The starting design is a 122-residue nanobody modelled against a RelE/StbE family addiction module toxin from Actinomycetes.

Target sequence: MQLTRVFRTNQFKRDAKALFKKHYDASKLAQAIEALLEQNRTELRTRYRDHALKGNWQGYREIHVEADWLVIYRIERDELLLVLSRTGSHDDLF

Starting nanobody: EVQLLESGGGEVQPGGSLRLSCAASGFTFSSATMSWYRQAPGKQREWVSTINRYLTTDYAESVKGRFTISRDNAKNTLYLQMSSLRAEDTAVYYCAKLNLLEWLRGGNPLSWGQGTLVTVKP

Computed backbone of the complex, before any changes:
């Protein structure tokens, strides 16, 4: 099931801005988000280590753009909508 | 520079049909996610339909079953076939291109055309 729309939270905007000030590669983030929109399960599982979160993050998932560069997201399935919630290092997000 | 030019709007009776076109240039059309939006007077611009590079389509509930989005990558053209038109479909229709990388960098999330007016009258 491919997603057709994407929304980012205000916190995601702030997270991304901080990473880009540190010279993180925005094109790598764009590629990861494109993979989320396409819902390519093999690529998400293998390249991006996609998995569900638990506890306070119940209902959210995360991928790894790189080893310590995470994106936390959820899907509104009825609307085929990707919601980008957070991005950053493990220590920044947890 | 991304350029999008809509055409095909006009006046039509209820129950009628129109085909909108959007001529695109300034980017690799076949790789882009493309959408139609519309804006009725005094209302916010609303999403109508999206088609991605793999030809997966999606529609707002209000137009599902009546509108069909398509693309011709050889002609760099996006289409919206509208059927069973109703008064509430009266709006300016906009072609839009997703600018994901620009969006992440704080730029505009969508590139817009200038719009084409569709009026459904009795």
């Amino acid at each position: 099931m491919q997603l057709t729309r994407v929304f980012r939270t205000n916190q995601f905007k702030r997270d991304a801005k901080a990473l880009f000030k540190k010279h993180y590669d925005a094109s790598k983030l764009a590629q990861a988000i494109e993979a989320l929109l396409e819902q390519n399960r093999t690529e998400l599982r293998t390249r991006y280590r996609d998995h569900a979160l638990k506890g306070n993050w119940q209902g959210y998932r995360e991928i790894h753009v790189e080893a310590d560069w995470l994106v936390i997201y959820r899907i509104e399935r009825d609307e085929l909508l990707l919601v980008l919630s957070r991005t950053g290092s493990h220590d920044d997000l947890f | 520079e991304v350029q999008l030019l809509e055409s095909g709007g006009g006046e039509v009776q209820p129950g009628g049909s129109l085909r909108l076109s959007c001529a695109a240039s300034g980017f690799t059309f076949s790789s882009a996610t493309m959408s139609w939006y519309r804006q009725a007077p005094g209302k916010q611009r609303e999403w109508v339909s999206t088609i991605n590079r793999y030809l997966t389509t999606d529609y707002a509930e209000s137009v599902k079953g009546r509108f069909t989005i398509s693309r011709d990558n050889a002609k760099n053209t996006l289409y919206l076939q509208m059927s069973s038109l109703r008064a509430e479909d009266t709006a300016v229709y906009y072609c839009a291109k997703l600018n994901l990388l620009e969006w992440l960098r704080g730029g505009n999330p969508l590139s817009w055309g200038q719009g084409t007016l569709v009026t459904v009258k009795p």

The binder's CDR3 loop supplies a hydrophobic surface. Its L100, L101 and L104 lie along the target helix that includes A26 to I33, while its W103 rests on target strand residues V6, F7, R8 and L84. In CDR2, Y54, T56 and D58 hydrogen bond to target E38, Q2 and T4, respectively.

All structures and effects here are computed by a predictive model, not measured. Each mutant is compared with the parent sequence, meaning the best design so far, and mutations are always in the binder.

Does W103Y reduce the binder's affinity for the target?

Prediction: No, it leaves it about as is. Tyrosine keeps the contact with target V6 and the backbone hydrogen bond to R8, but no longer reaches F7 or L84. An added hydrogen bond to the target's R8 backbone may compensate for the smaller ring. The parent sequence keeps W103.

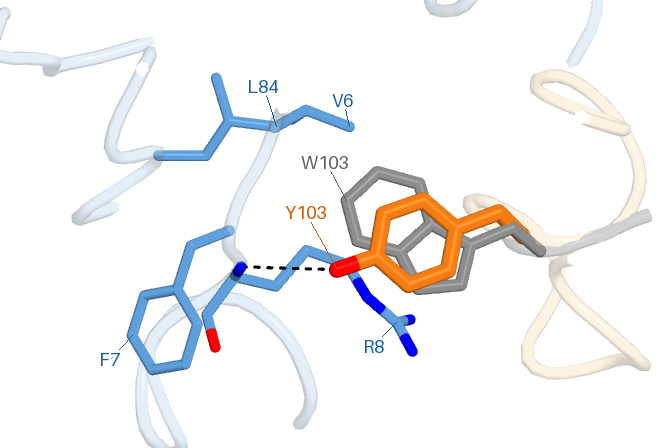
W103Y beside target V6, F7, R8 and L84, with the old side chain in gray, the new one in orange and target residues in blue. Only one of the repeated predictions is pictured each time, with dashes for its possible hydrogen bonds; a bond that most other predictions lack is treated as absent in the text.

Does the L100I+E102R mutant retain less affinity than the parent sequence?

Prediction: No, it holds far more. Isoleucine still touches target A30 and I33 and adds E34 and L37, while position 102 has no stable contact before or after. The pose shifts, bringing binder N52 against target Q2 and E38 and breaking the original hydrogen bonds from binder Y54 and T56. Isoleucine's branching may fit the helix better, though neither mutation is tested alone. Both are carried forward.

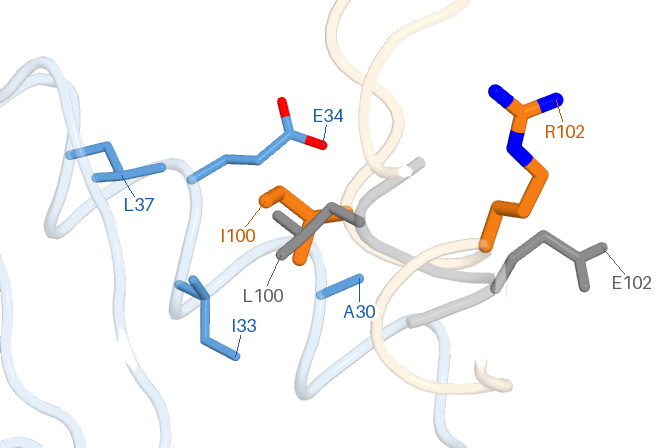
L100I+E102R, with target A30, I33, E34 and L37.

Does T57N+L98F tend to improve or spoil binding?

Prediction: It spoils it badly. Position 57 loses a faint contact with target Q2, and position 98 merely grazes target V6 instead of L37. Elsewhere, binder R53 and Y54 lose their salt bridge and hydrogen bond to target E43, so the damage may be indirect. Neither mutation is kept.

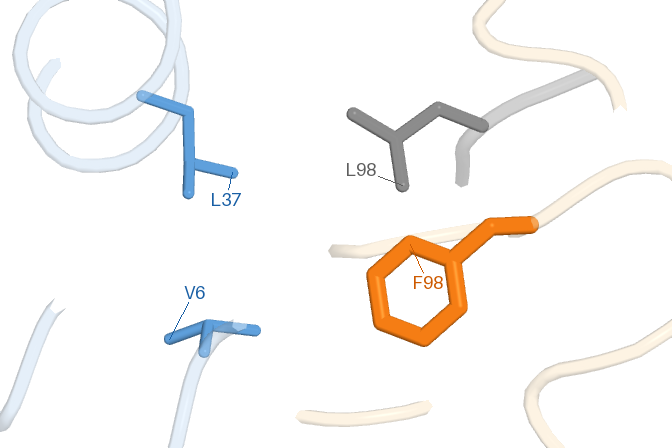
L98F near target V6 and L37.

Would L98R be a step backward for this binder?

Prediction: No, a step forward. Leucine only brushes target L37, whereas arginine lies against L37 and E34 and forms a salt bridge with the latter. Its long, positively tipped side chain seems well matched to a hydrophobic spot bordered by an acid. Binder T56 and D58 also gain hydrogen bonds with target Q2. L98R joins the parent sequence.

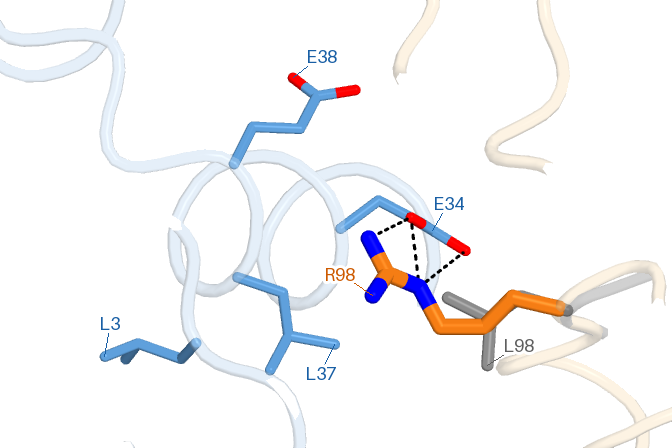
L98R among target L3, E34, L37 and E38.

What's G106L likely to do to binding?

Prediction: Likely diminish it. Glycine sits just within reach of target R8, and leucine finds no lasting partner. The contacts explain little here, though the loop may need glycine's backbone freedom. G106 stays.

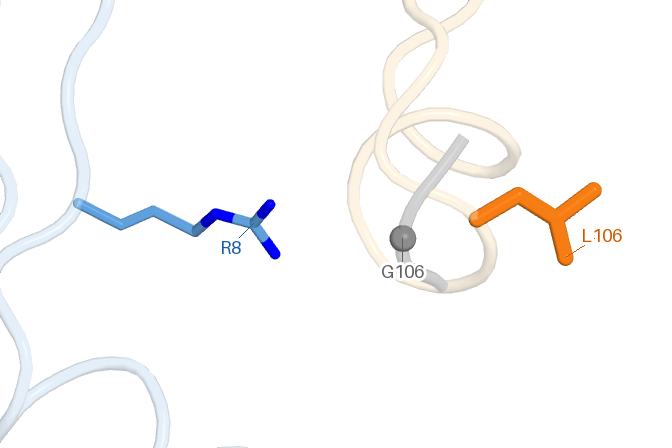
G106L near target R8.

Would ordering R53F give me a better binder than I have now?

Prediction: No, a much worse one. Arginine forms salt bridges with target E38 and E43, which an uncharged ring cannot replace, and phenylalanine only skims E38. Neighboring binder Y54 also loses its hold on those glutamates. R53 stays.

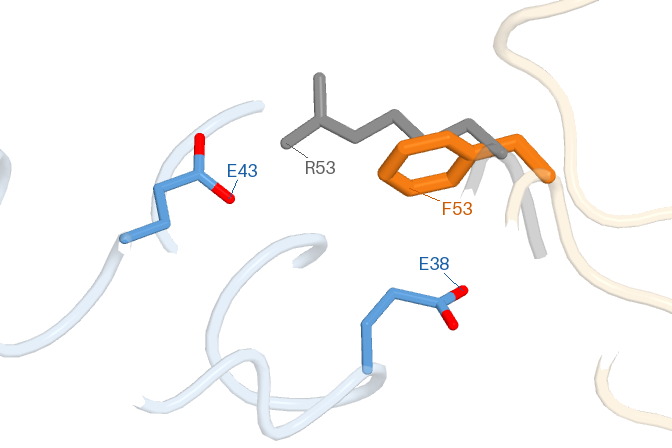
R53F beside target E38 and E43.

Does L104Q reduce affinity for the target?

Prediction: Yes, it reduces it. Glutamine keeps the backbone hydrogen bond to target R8 and adds bonds to the backbone of A26 and A30, but loses contact with I33. The new bonds probably do not repay the cost of putting a polar amide on a hydrophobic patch. L104 is retained.

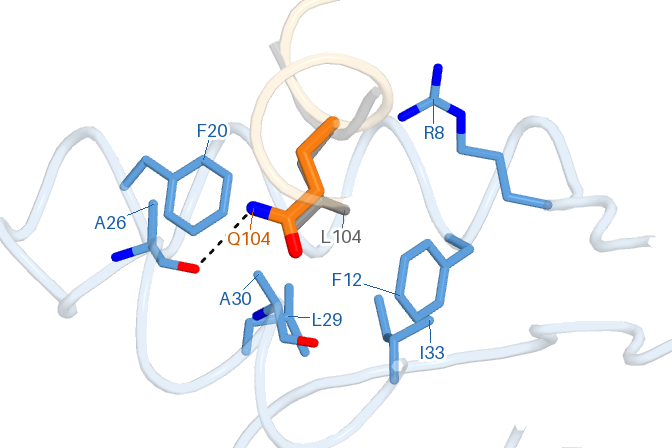
L104Q with target R8, A26, L29, A30 and I33.

Does the N52M+R98K mutant retain less affinity than the parent sequence?

Prediction: Yes, much less. Methionine touches target Q2 and L37 but gives up asparagine's hydrogen bond to Q2. Lysine, although positive, maintains neither arginine's salt bridge to target E34 nor its contact with L37. Either mutation could be responsible, and both are dropped.

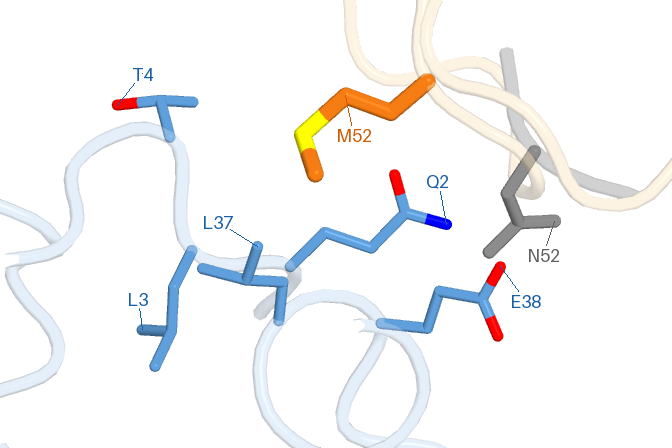
N52M among target Q2, L3, T4, L37 and E38.

Does R53S tend to improve binding or spoil it?

Prediction: It spoils it severely. Serine hardly reaches target E38, and the salt bridges to E38 and E43 disappear, along with some hydrogen bonds elsewhere. Since a small polar residue fares as poorly as a large aromatic one, the missing charge and reach are the likely cause. The parent sequence stands.

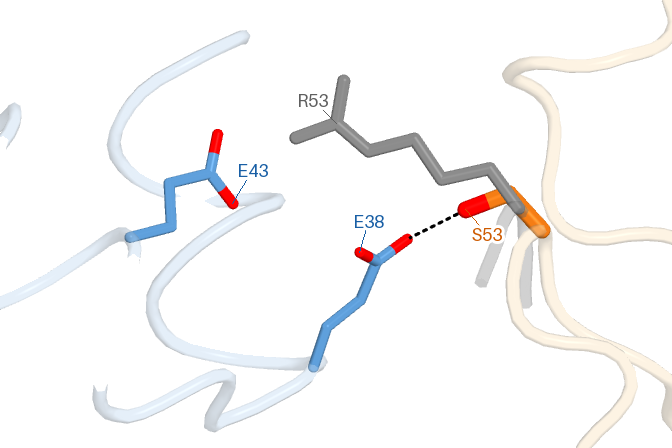
R53S beside target E38 and E43.

Would R53K+I100M be a step backward?

Prediction: Yes, binding worsens. Methionine covers the same target helix residues as isoleucine, while lysine makes only glancing contact with target E38 and E43. That suggests charge alone is not enough at position 53, although a cost from I100M cannot be excluded. The pair is set aside.

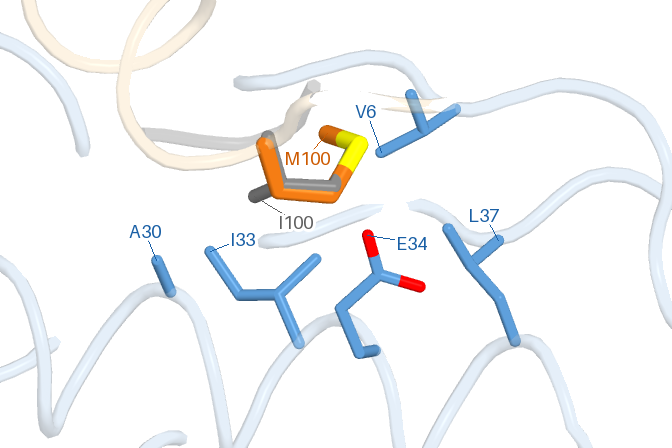
I100M with target V6, A30, I33, E34 and L37.

What's T56D+N108P likely to do to binding?

Prediction: Likely next to nothing. Aspartate loses threonine's snug contact with target Q2 but preserves the backbone hydrogen bond, which may be what matters more. Position 108 has no persistent target contact in either form. The parent sequence is unchanged.

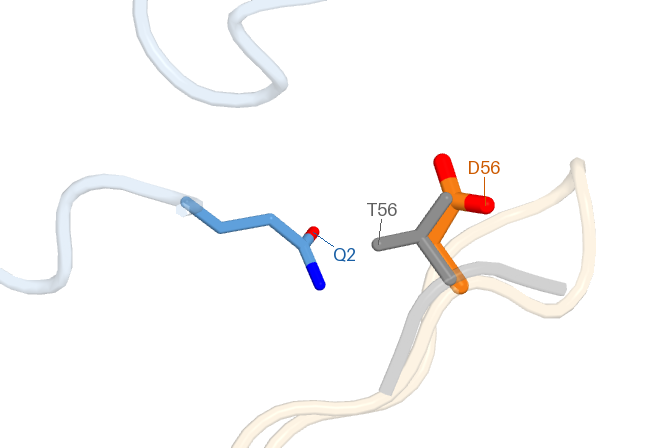
T56D next to target Q2.

Would ordering Y54K+R98K get me a better binder?

Prediction: No, a far worse one. Tyrosine's contact with target E38 and hydrogen bond to E43 vanish, as does arginine's grip on target E34 and L37. Neither lysine settles onto the target despite the nearby acids, so side chain shape appears to matter too. Their separate costs are unknown, and neither is kept.

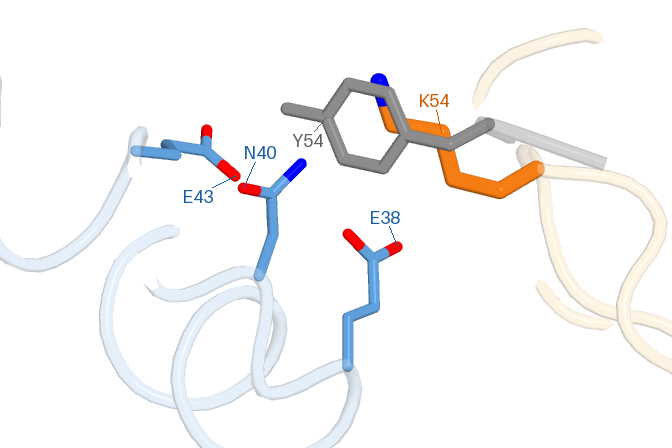
Y54K near target E38, N40 and E43.

Does N52Q reduce the binder's affinity?

Prediction: Yes, sharply. Glutamine keeps asparagine's contacts and even adds a hydrogen bond to the backbone of target E38. However, binder Y54 loses target E38 and E43, and binder T56 loses its backbone bond to target Q2. The extra methylene may push these CDR2 neighbors out of place. N52 stays.

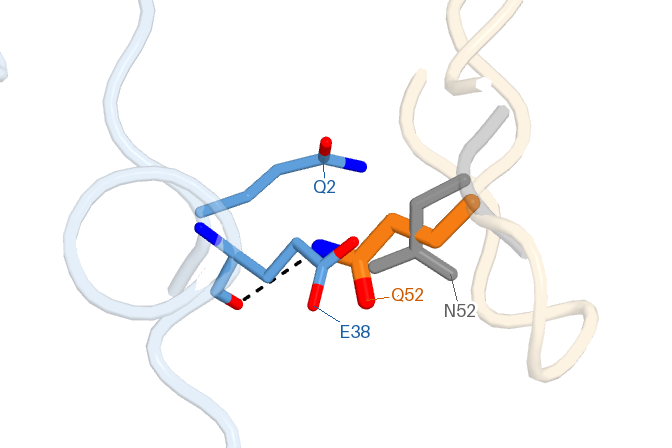
N52Q with target Q2 and E38.

Does the T33R+W103M mutant hold less affinity than the parent sequence?

Prediction: Yes, far less. The new CDR1 arginine hydrogen bonds to target Q2, while binder N52 switches its bond from Q2 to target E38 and binder R53 loses its salt bridge there. Methionine, lacking tryptophan's broad ring, gives up target F7 and L84. Both mutations could contribute, and neither goes forward.

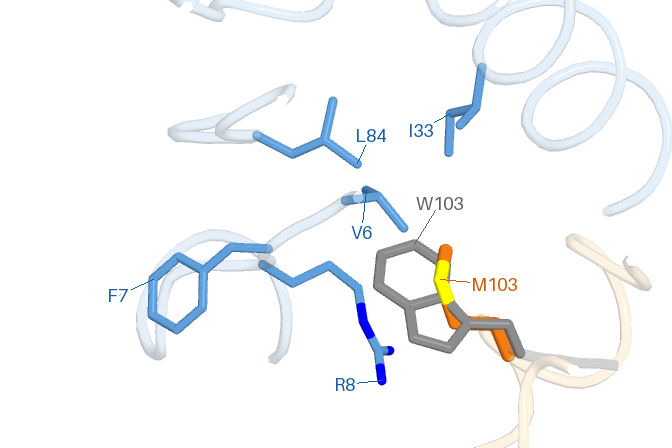
W103M among target V6, F7, R8, I33 and L84.

Does N52Y tend to help or harm binding?

Prediction: It tends to harm it. Tyrosine lies against target L37 and E38 but leaves Q2. Binder T33 and T56 gain hydrogen bonds to target E34 and E38, respectively, yet these apparently do not offset the losses, which include binder R53's salt bridge to E38. The parent sequence keeps asparagine.

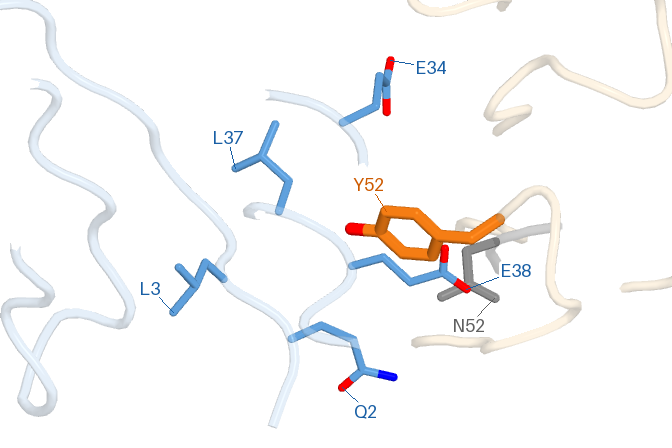
N52Y among target Q2, L3, E34, L37 and E38.

Would R53G+T56N set this binder back?

Prediction: Yes, binding worsens greatly. Asparagine preserves the backbone bond to target Q2, but glycine has no side chain to offer target E38 and E43, and binder Y54 loses them too. The other position 53 mutants make R53G the likelier cause. Both mutations are dropped.

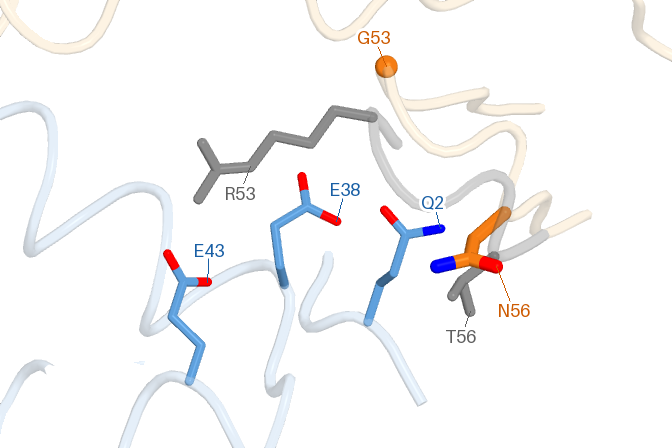
R53G+T56N with target Q2, E38 and E43.

The best design overall is the starting nanobody with L98R+L100I+E102R. It is predicted to bind far better than the start, and its interface is modelled with confidence.

Final sequence: EVQLLESGGGEVQPGGSLRLSCAASGFTFSSATMSWYRQAPGKQREWVSTINRYLTTDYAESVKGRFTISRDNAKNTLYLQMSSLRAEDTAVYYCAKRNILRWLRGGNPLSWGQGTLVTVKP

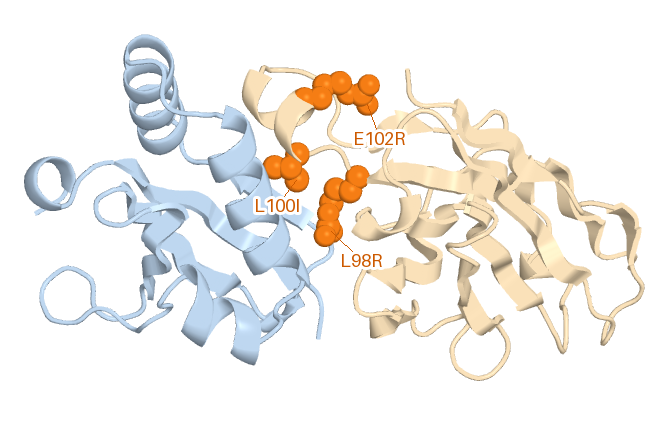
The final complex, with the target in pale blue, the binder in pale orange and the L98R+L100I+E102R side chains as orange spheres.

The predictions favor a binder that meets this target's acidic helix surface with arginines: R53 for target E38 and E43, and R98 for target E34 and L37. Binder Y54 supports them with a ring against E38 and a hydrogen bond to E43. Position 52 does best as a short, polar asparagine, engaging target Q2 alongside binder D58 and the backbone of T56.

For the target's hydrophobic surface, they favor aliphatic I100 and L104 on the helix, accompanied by L101, and an aromatic residue at 103 on the strands, either tryptophan or tyrosine. R102 comes with the best design but has no clear contact role.

They argue against replacing R53, counting on lysine to stand in for the interface arginines, enlarging N52 or G106, and making L104 polar. A new hydrogen bond is not enough to recommend a mutation, especially when neighboring residues lose theirs.